# A nanobody against a phage tail assembly protein

A methionine sits at the end of a helix in this phage tail assembly protein from Enterobacteriaceae, amid nonpolar side chains bordered by charged ones. That patch is the site for a nanobody (VHH). Every structure and binding effect described here is a model's prediction, and none is an experimental result.

Target sequence, possibly a single domain: MTYPAEVKVITLYTAIKDQQGNELTCLSMREPKVFDRLKFSYLTCSEDEKDLIMIADLCGQDVDVLKGLTIADYKQLEDQFVVFMVPPQKRAALLKKMGYQKEKSSGQ

Starting nanobody: QVQLVESGGGLVQPGGSLRLSCAASGFNINRHLMYWVRQPPGKGLEWVSGIIVKSNITIYADSVEGRFTIIRDNDKKMVYLQMTSLKTEDTAVYYCAKGFYDPDDSPSGYEGQGTQVTVSS

Numbering runs sequentially along each chain, without an antibody scheme, and the methionine is target M85. Each variant is made from the baseline, the best design so far, and compared with it.

## The CDR3 loop

According to the prediction, S106→T makes the binder no better or worse at holding the target. Binder S106 has a backbone hydrogen bond with target R37, while threonine finds no lasting partner. That bond appears dispensable, and the baseline keeps serine.

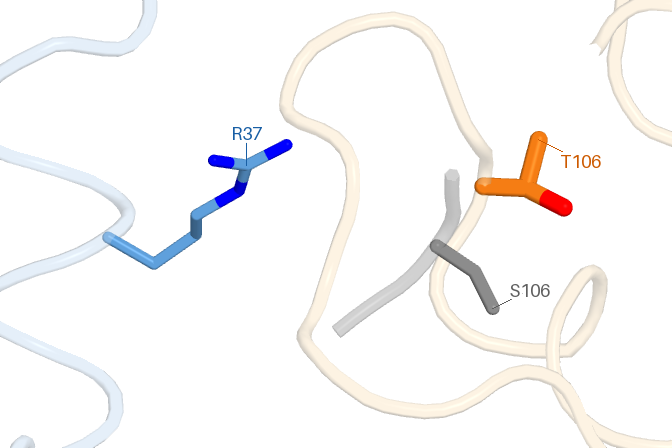
S106→T near target R37, with the old side chain in gray, the new one in orange and target residues in blue. Each close-up shows one of several predicted models, with close polar atoms joined by dashes; a bond that most other predictions lack is treated as absent in the text.

The modeled complex suggests that Y101→Q leaves binding about the same. The tyrosine lies against target D51, M54 and F81, whereas glutamine only grazes target R37. In this arrangement the ring seems to add little despite its contacts. The swap is not kept.

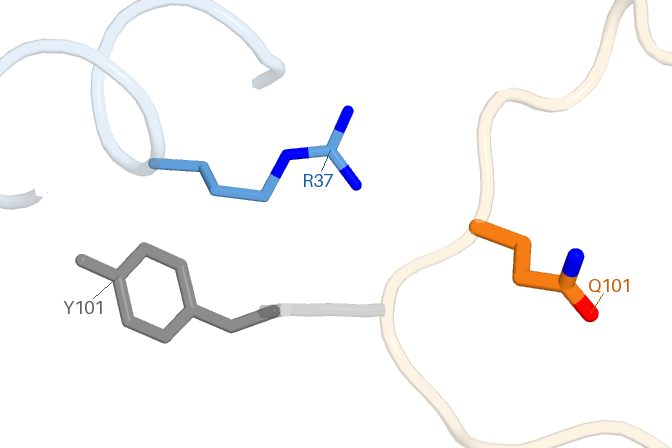
Y101→Q near target R37, with the old binder laid onto the new pose.

Think of I59→V with F100→W as a neutral pair for predicted binding. Valine, on the binder's CDR2 flank, keeps target K90 and L94 but loses A93. Tryptophan retains the phenylalanine's contacts with target P32, R37, F81 and M85, adds M54, and drops a backbone hydrogen bond to R37. Both swaps preserve hydrophobic character and may be tolerated, or their effects may cancel. Neither is carried forward.

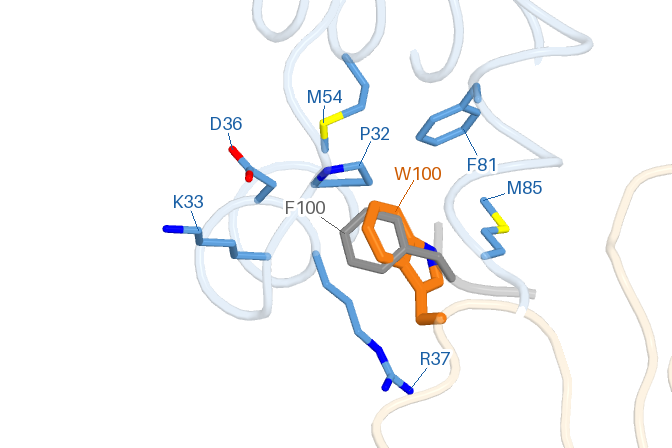
F100→W among target P32, R37, M54, F81 and M85.

## CDR2 and the target helices

According to the prediction, I52→L makes the binder worse at holding the target. Binder I52 nestles among target V82, L94 and M98, and with leucine the complex cannot be placed reliably. The side chains are equal in size and both nonpolar, so the position of the branch is the likely issue. The baseline stands.

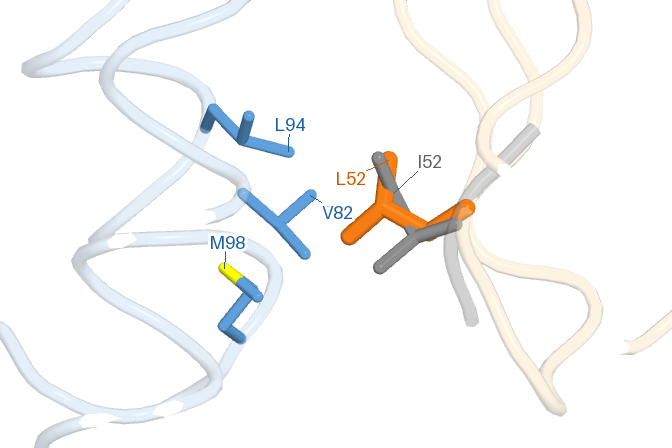
I52→L beside target V82, L94 and M98.

The modeled complex suggests that I57→E greatly loosens binding. Binder I57 rests on target K97 and M98, while the glutamate variant has no trustworthy pose. A nearby lysine might seem to invite an acid, but lysine also has a long hydrocarbon stem, which together with the methionine probably favors a nonpolar partner. Isoleucine stays.

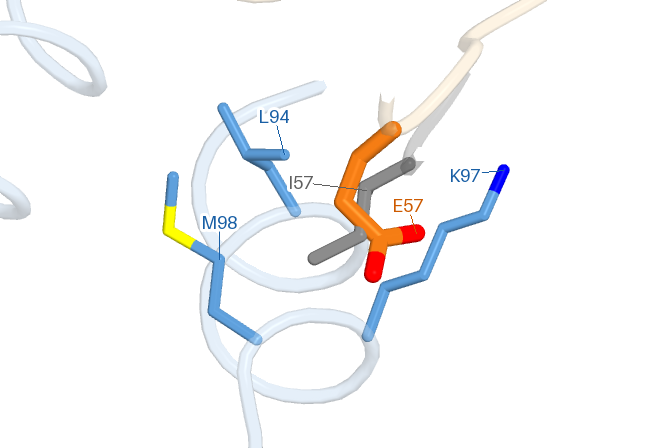
I57→E beside target L94, K97 and M98.

Think of I59→K as a large downgrade to predicted binding. Binder I59 covers target K90, A93 and L94, and lysine leaves the binding geometry uncertain. Putting a charge against this largely hydrocarbon surface plausibly carries a high cost in lost hydration. The swap is dropped.

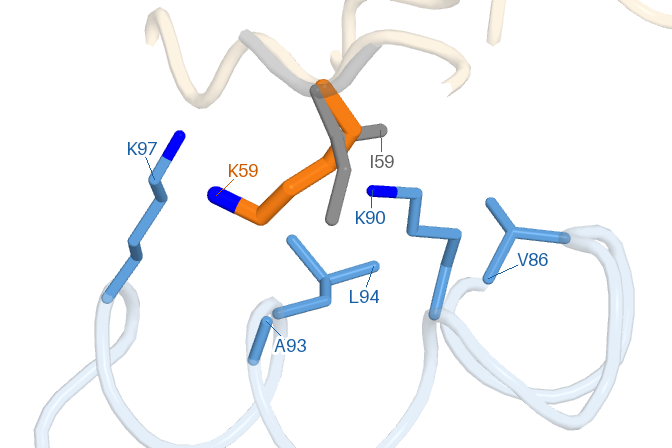
I59→K laid onto the earlier design's pose, with target V86, K90, A93, L94 and K97.

According to the prediction, T58→Y weakens the binder's hold. Binder T58 has a backbone hydrogen bond with target K97, and no dependable pose emerges with tyrosine. The contacts do not explain the loss, though replacing a small branched residue with a ring could disturb the strand carrying binder I57 and I59. Threonine remains.

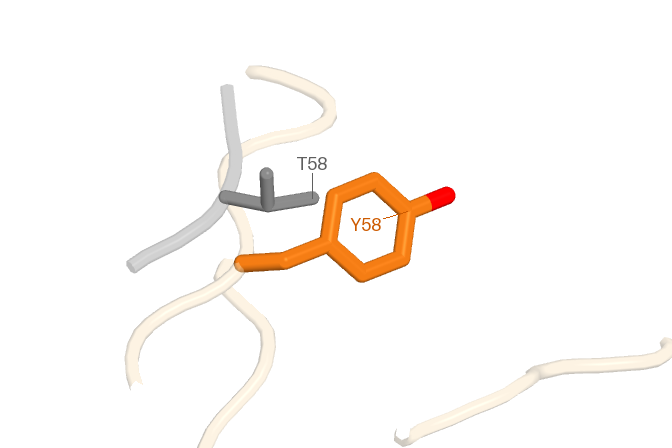
T58→Y, with no target residue close enough to be drawn.

The modeled complex suggests that I57→L together with Y101→T loosens binding. In the baseline, binder I57 meets target K97 and M98, and binder Y101 meets target D51, M54 and F81. The variant's placement is too uncertain to read new contacts. The earlier tolerance of glutamine at 101 casts some suspicion on the leucine, but neither swap is isolated. Both are discarded.

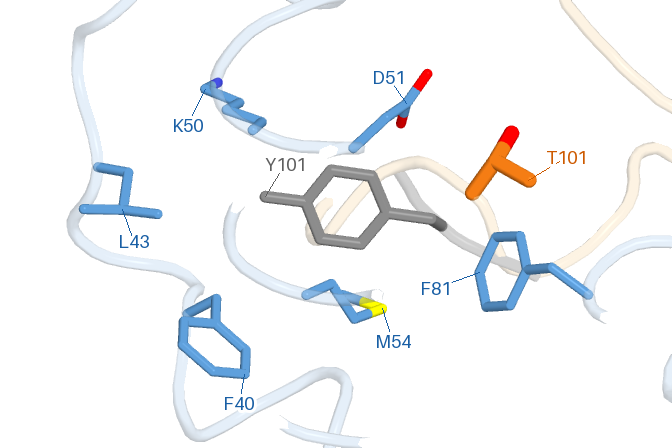
Y101→T near target K50, D51, M54 and F81.

## CDR3 and neighboring CDR1

Think of P103→Q as a neutral swap for predicted binding. Binder P103 touches target S41 and K50, and glutamine keeps only S41. Neither the proline's rigidity nor its contact with the lysine looks essential. The baseline is unchanged.

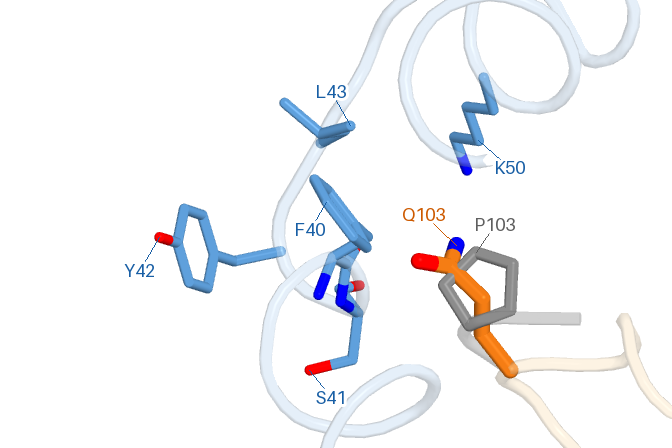
P103→Q near target F40, S41, Y42, L43 and K50.

According to the prediction, L33→V with G99→R makes the binder worse at holding the target. Binder L33 leans on target M85, which binder G99 just brushes, and the variant finds no convincing pose. Valine may fall short of the methionine, or arginine may crowd a space that glycine leaves open. The effects cannot be separated, and neither swap is kept.

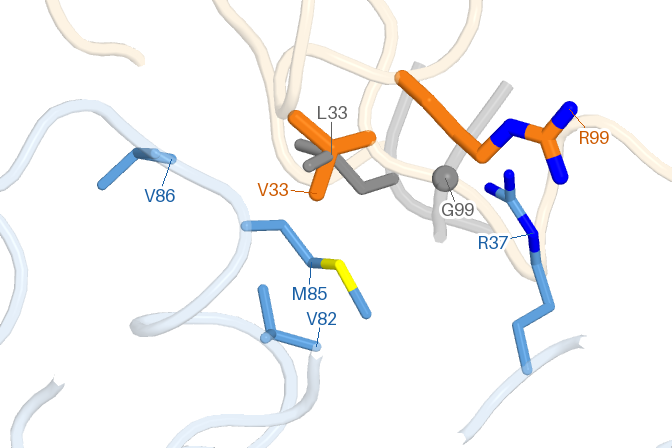
L33→V and G99→R near target R37, V82, M85 and V86.

## The nonpolar patch and its surroundings

The modeled complex suggests that I52→V tightens binding relative to the baseline. Valine touches target V82, L94 and M98, just as isoleucine does. Both branch at the beta carbon, unlike the leucine tried earlier, and valine is one carbon smaller. A reasonable inference is that this spot suits a compact, beta-branched side chain. V52 enters the baseline.

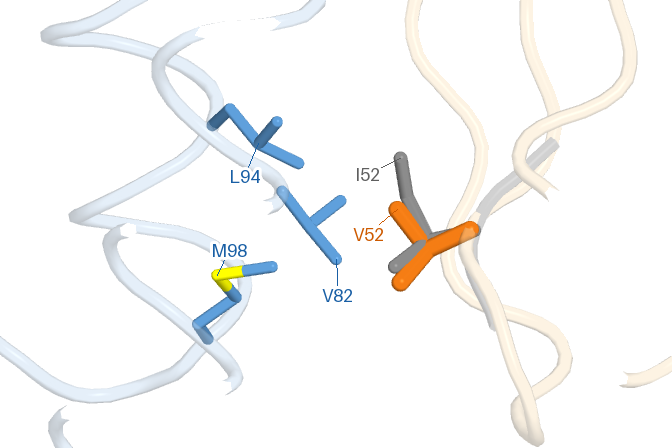
I52→V beside target V82, L94 and M98.

Think of G109→S as an upgrade to predicted binding. Neither residue has a persistent contact with the target, so the contacts offer no explanation. Serine allows fewer backbone conformations than glycine and might steady CDR3. The baseline now carries V52 and S109.

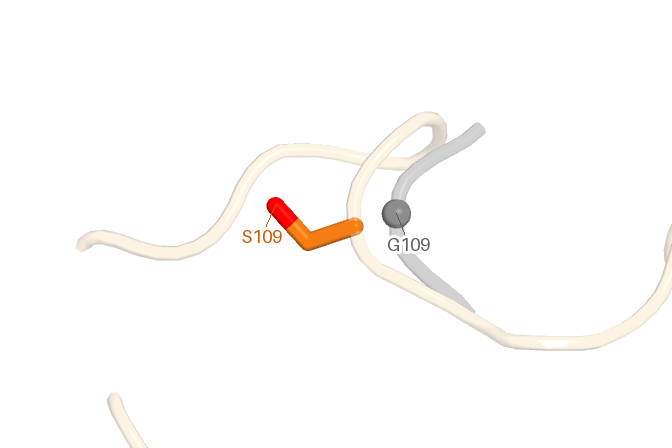
G109→S, with no target residue near enough to be shown.

According to the prediction, F100→Q makes the binder far worse at holding the target. In the current baseline, binder F100 sits among target P32, F81, F84 and M85, and glutamine retains only M85. A polar amide is probably a poor substitute for a broad ring in this nonpolar pocket. Phenylalanine stays.

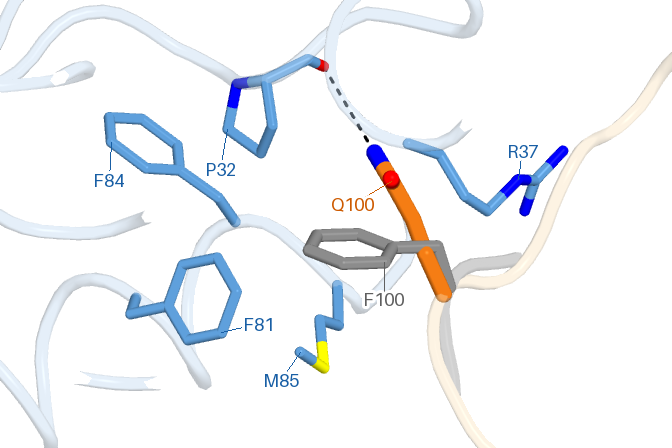
F100→Q among target P32, R37, F81, F84 and M85.

The modeled complex suggests that I59→E sharply loosens binding. Binder I59 now lies along target K90, A93 and K97, and the glutamate variant cannot be positioned with confidence despite those lysines. With both charges faring badly here, the likely problem is the loss of hydrophobic contact, whatever the sign of the charge. The baseline stands.

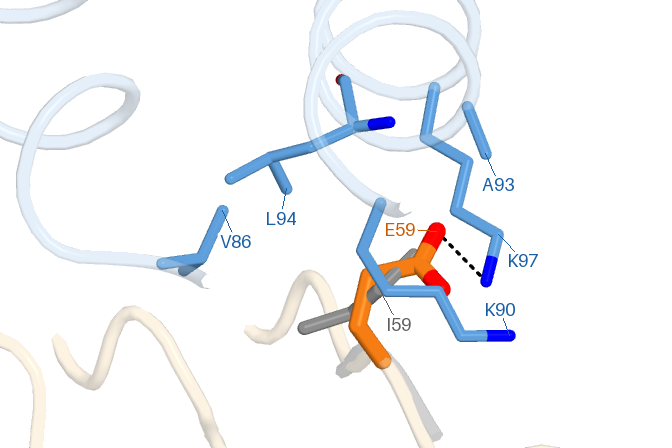
I59→E beside target V86, K90, A93, L94 and K97.

Think of V52→I with I59→Q as a large downgrade to predicted binding. The baseline sets binder V52 against target V82, L94 and M98, and binder I59 against target K90, A93 and K97. No reliable arrangement emerges for the variant. Restoring isoleucine at 52 presumably gives back the earlier gain, and a penalty for glutamine would fit the other polar swaps at 59, but their shares are unknown. Neither is kept.

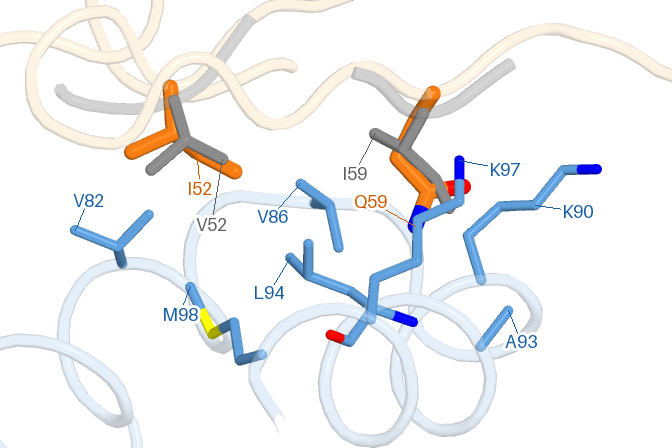
V52→I and I59→Q near target V82, K90, A93, L94, K97 and M98.

## The binder loops around target M85

According to the prediction, N56→G with Y101→F makes the binder better at holding the target. Binder position 56 has no stable target contact before or after. Binder Y101 has different partners by now than at the start: it shares a backbone-to-backbone hydrogen bond with target M85 and rests on target P87. Phenylalanine preserves both.

The new contacts appear in CDR1, where binder R31 gains packing against target E47 and a salt bridge to target D51, and binder H32 gains a hydrogen bond to that same aspartate. Glycine may ease the CDR2 turn, or losing the hydroxyl may suit the ring's surroundings, but neither swap can be credited alone. Both join the baseline.

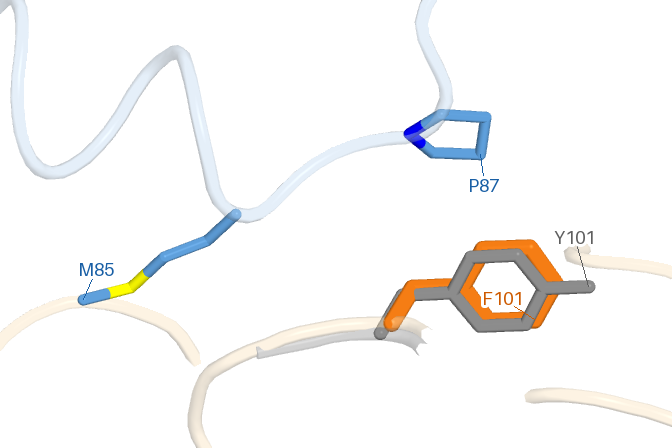
Y101→F beside target M85 and P87.

The modeled complex suggests that F100→V loosens binding. The ring of binder F100 reaches target P32, R37, F81, F84 and M85, while valine reaches only M85. Being nonpolar is apparently not enough when the side chain is too short to fill the pocket. The swap is dropped.

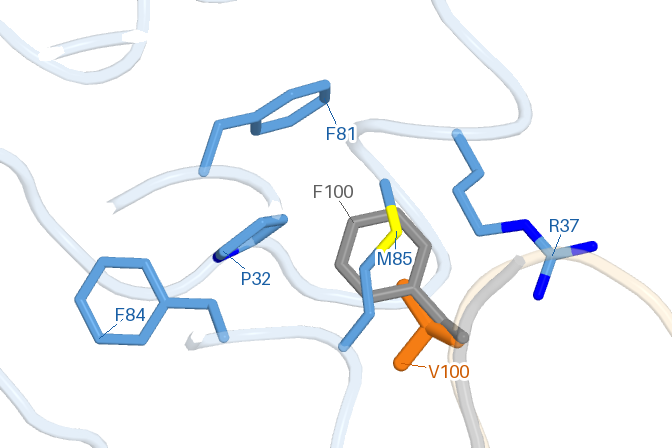
F100→V among target P32, R37, F81, F84 and M85.

Think of F100→G as a downgrade to predicted binding. Glycine gives up the ring's contacts and merely skims target M85. Binder F101 picks up target P32, R37 and M54 but loses its backbone bond to M85, and binder H32 lets go of target D51 and V82. The neighboring ring seems to move into the vacancy, which may soften the loss at the expense of other contacts. F100 stays.

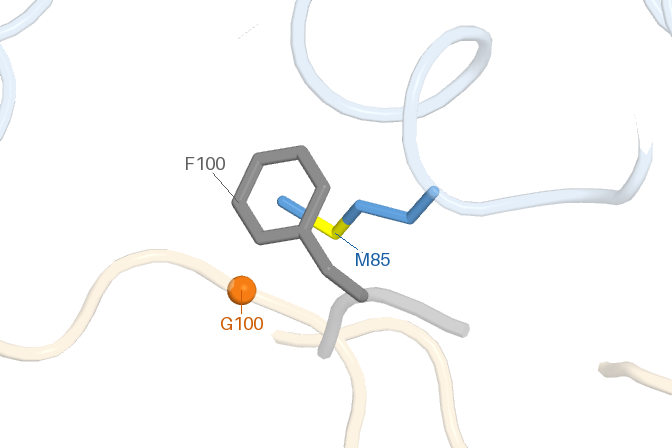
F100→G near target M85, with the old binder laid onto the new pose.

According to the prediction, F101→L makes the binder far worse at holding the target. The backbone bond to target M85 and the contact with target P87 give way to a faint touch on M85. Binder F100 gains target M54, but binder H32 loses target D51, V82 and M85. Although the starting design tolerates glutamine at 101, the present arrangement seems to need a ring there to position the backbone and nearby CDR1. The baseline keeps F101.

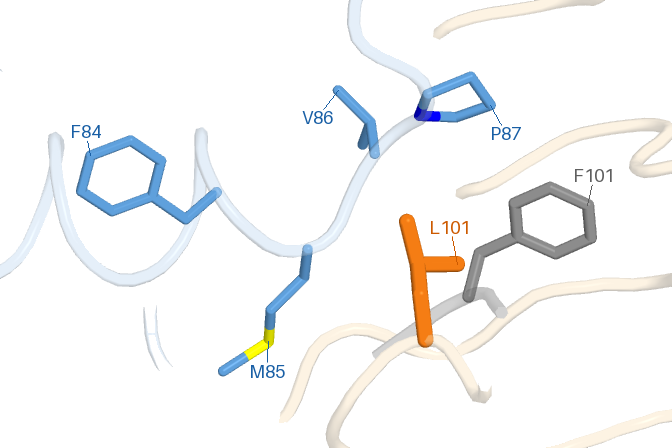
F101→L beside target F84, M85, V86 and P87.

## The whole interface

The best design overall carries I52→V, N56→G, Y101→F and G109→S. It is predicted to bind far better than the starting nanobody, and its interface is modeled with confidence.

Final nanobody: QVQLVESGGGLVQPGGSLRLSCAASGFNINRHLMYWVRQPPGKGLEWVSGIVVKSGITIYADSVEGRFTIIRDNDKKMVYLQMTSLKTEDTAVYYCAKGFFDPDDSPSSYEGQGTQVTVSS

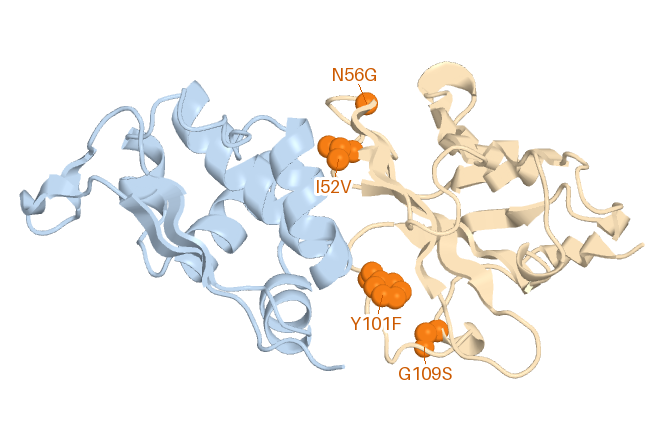
The final complex, with the target in pale blue, the binder in pale orange and side chains that differ from the start as orange spheres.

The predictions favor a binder that surrounds target M85 with well-fitted, mostly nonpolar side chains. Binder position 100 calls for a large aromatic ring in the pocket formed by target P32, R37, F81, F84 and M85. In the final arrangement, position 101 is also best served by a ring, lying on target P87 while its backbone bonds to M85. Binder L33 and W47 complete this patch, though neither is varied alone.

Along CDR2 and its flank, the predictions favor compact valine at 52 against target V82, L94 and M98, threonine at 58, and branched hydrophobic residues at 57 and 59, even beside the target's lysines. Serine at 109 helps without steady contact, while glycine at 56 is supported only in combination with F101.

The modeled salt bridges lie around this core: binder R31 with target D48 and D51, binder K54 with target E78, and binder D62 with target K90. No swap tests them directly. What the predictions advise against is charged or polar side chains at 59, an acid at 57, leucine at 52, tyrosine at 58, small or polar residues at 100, and replacing the ring at 101 with leucine once it rests on target P87.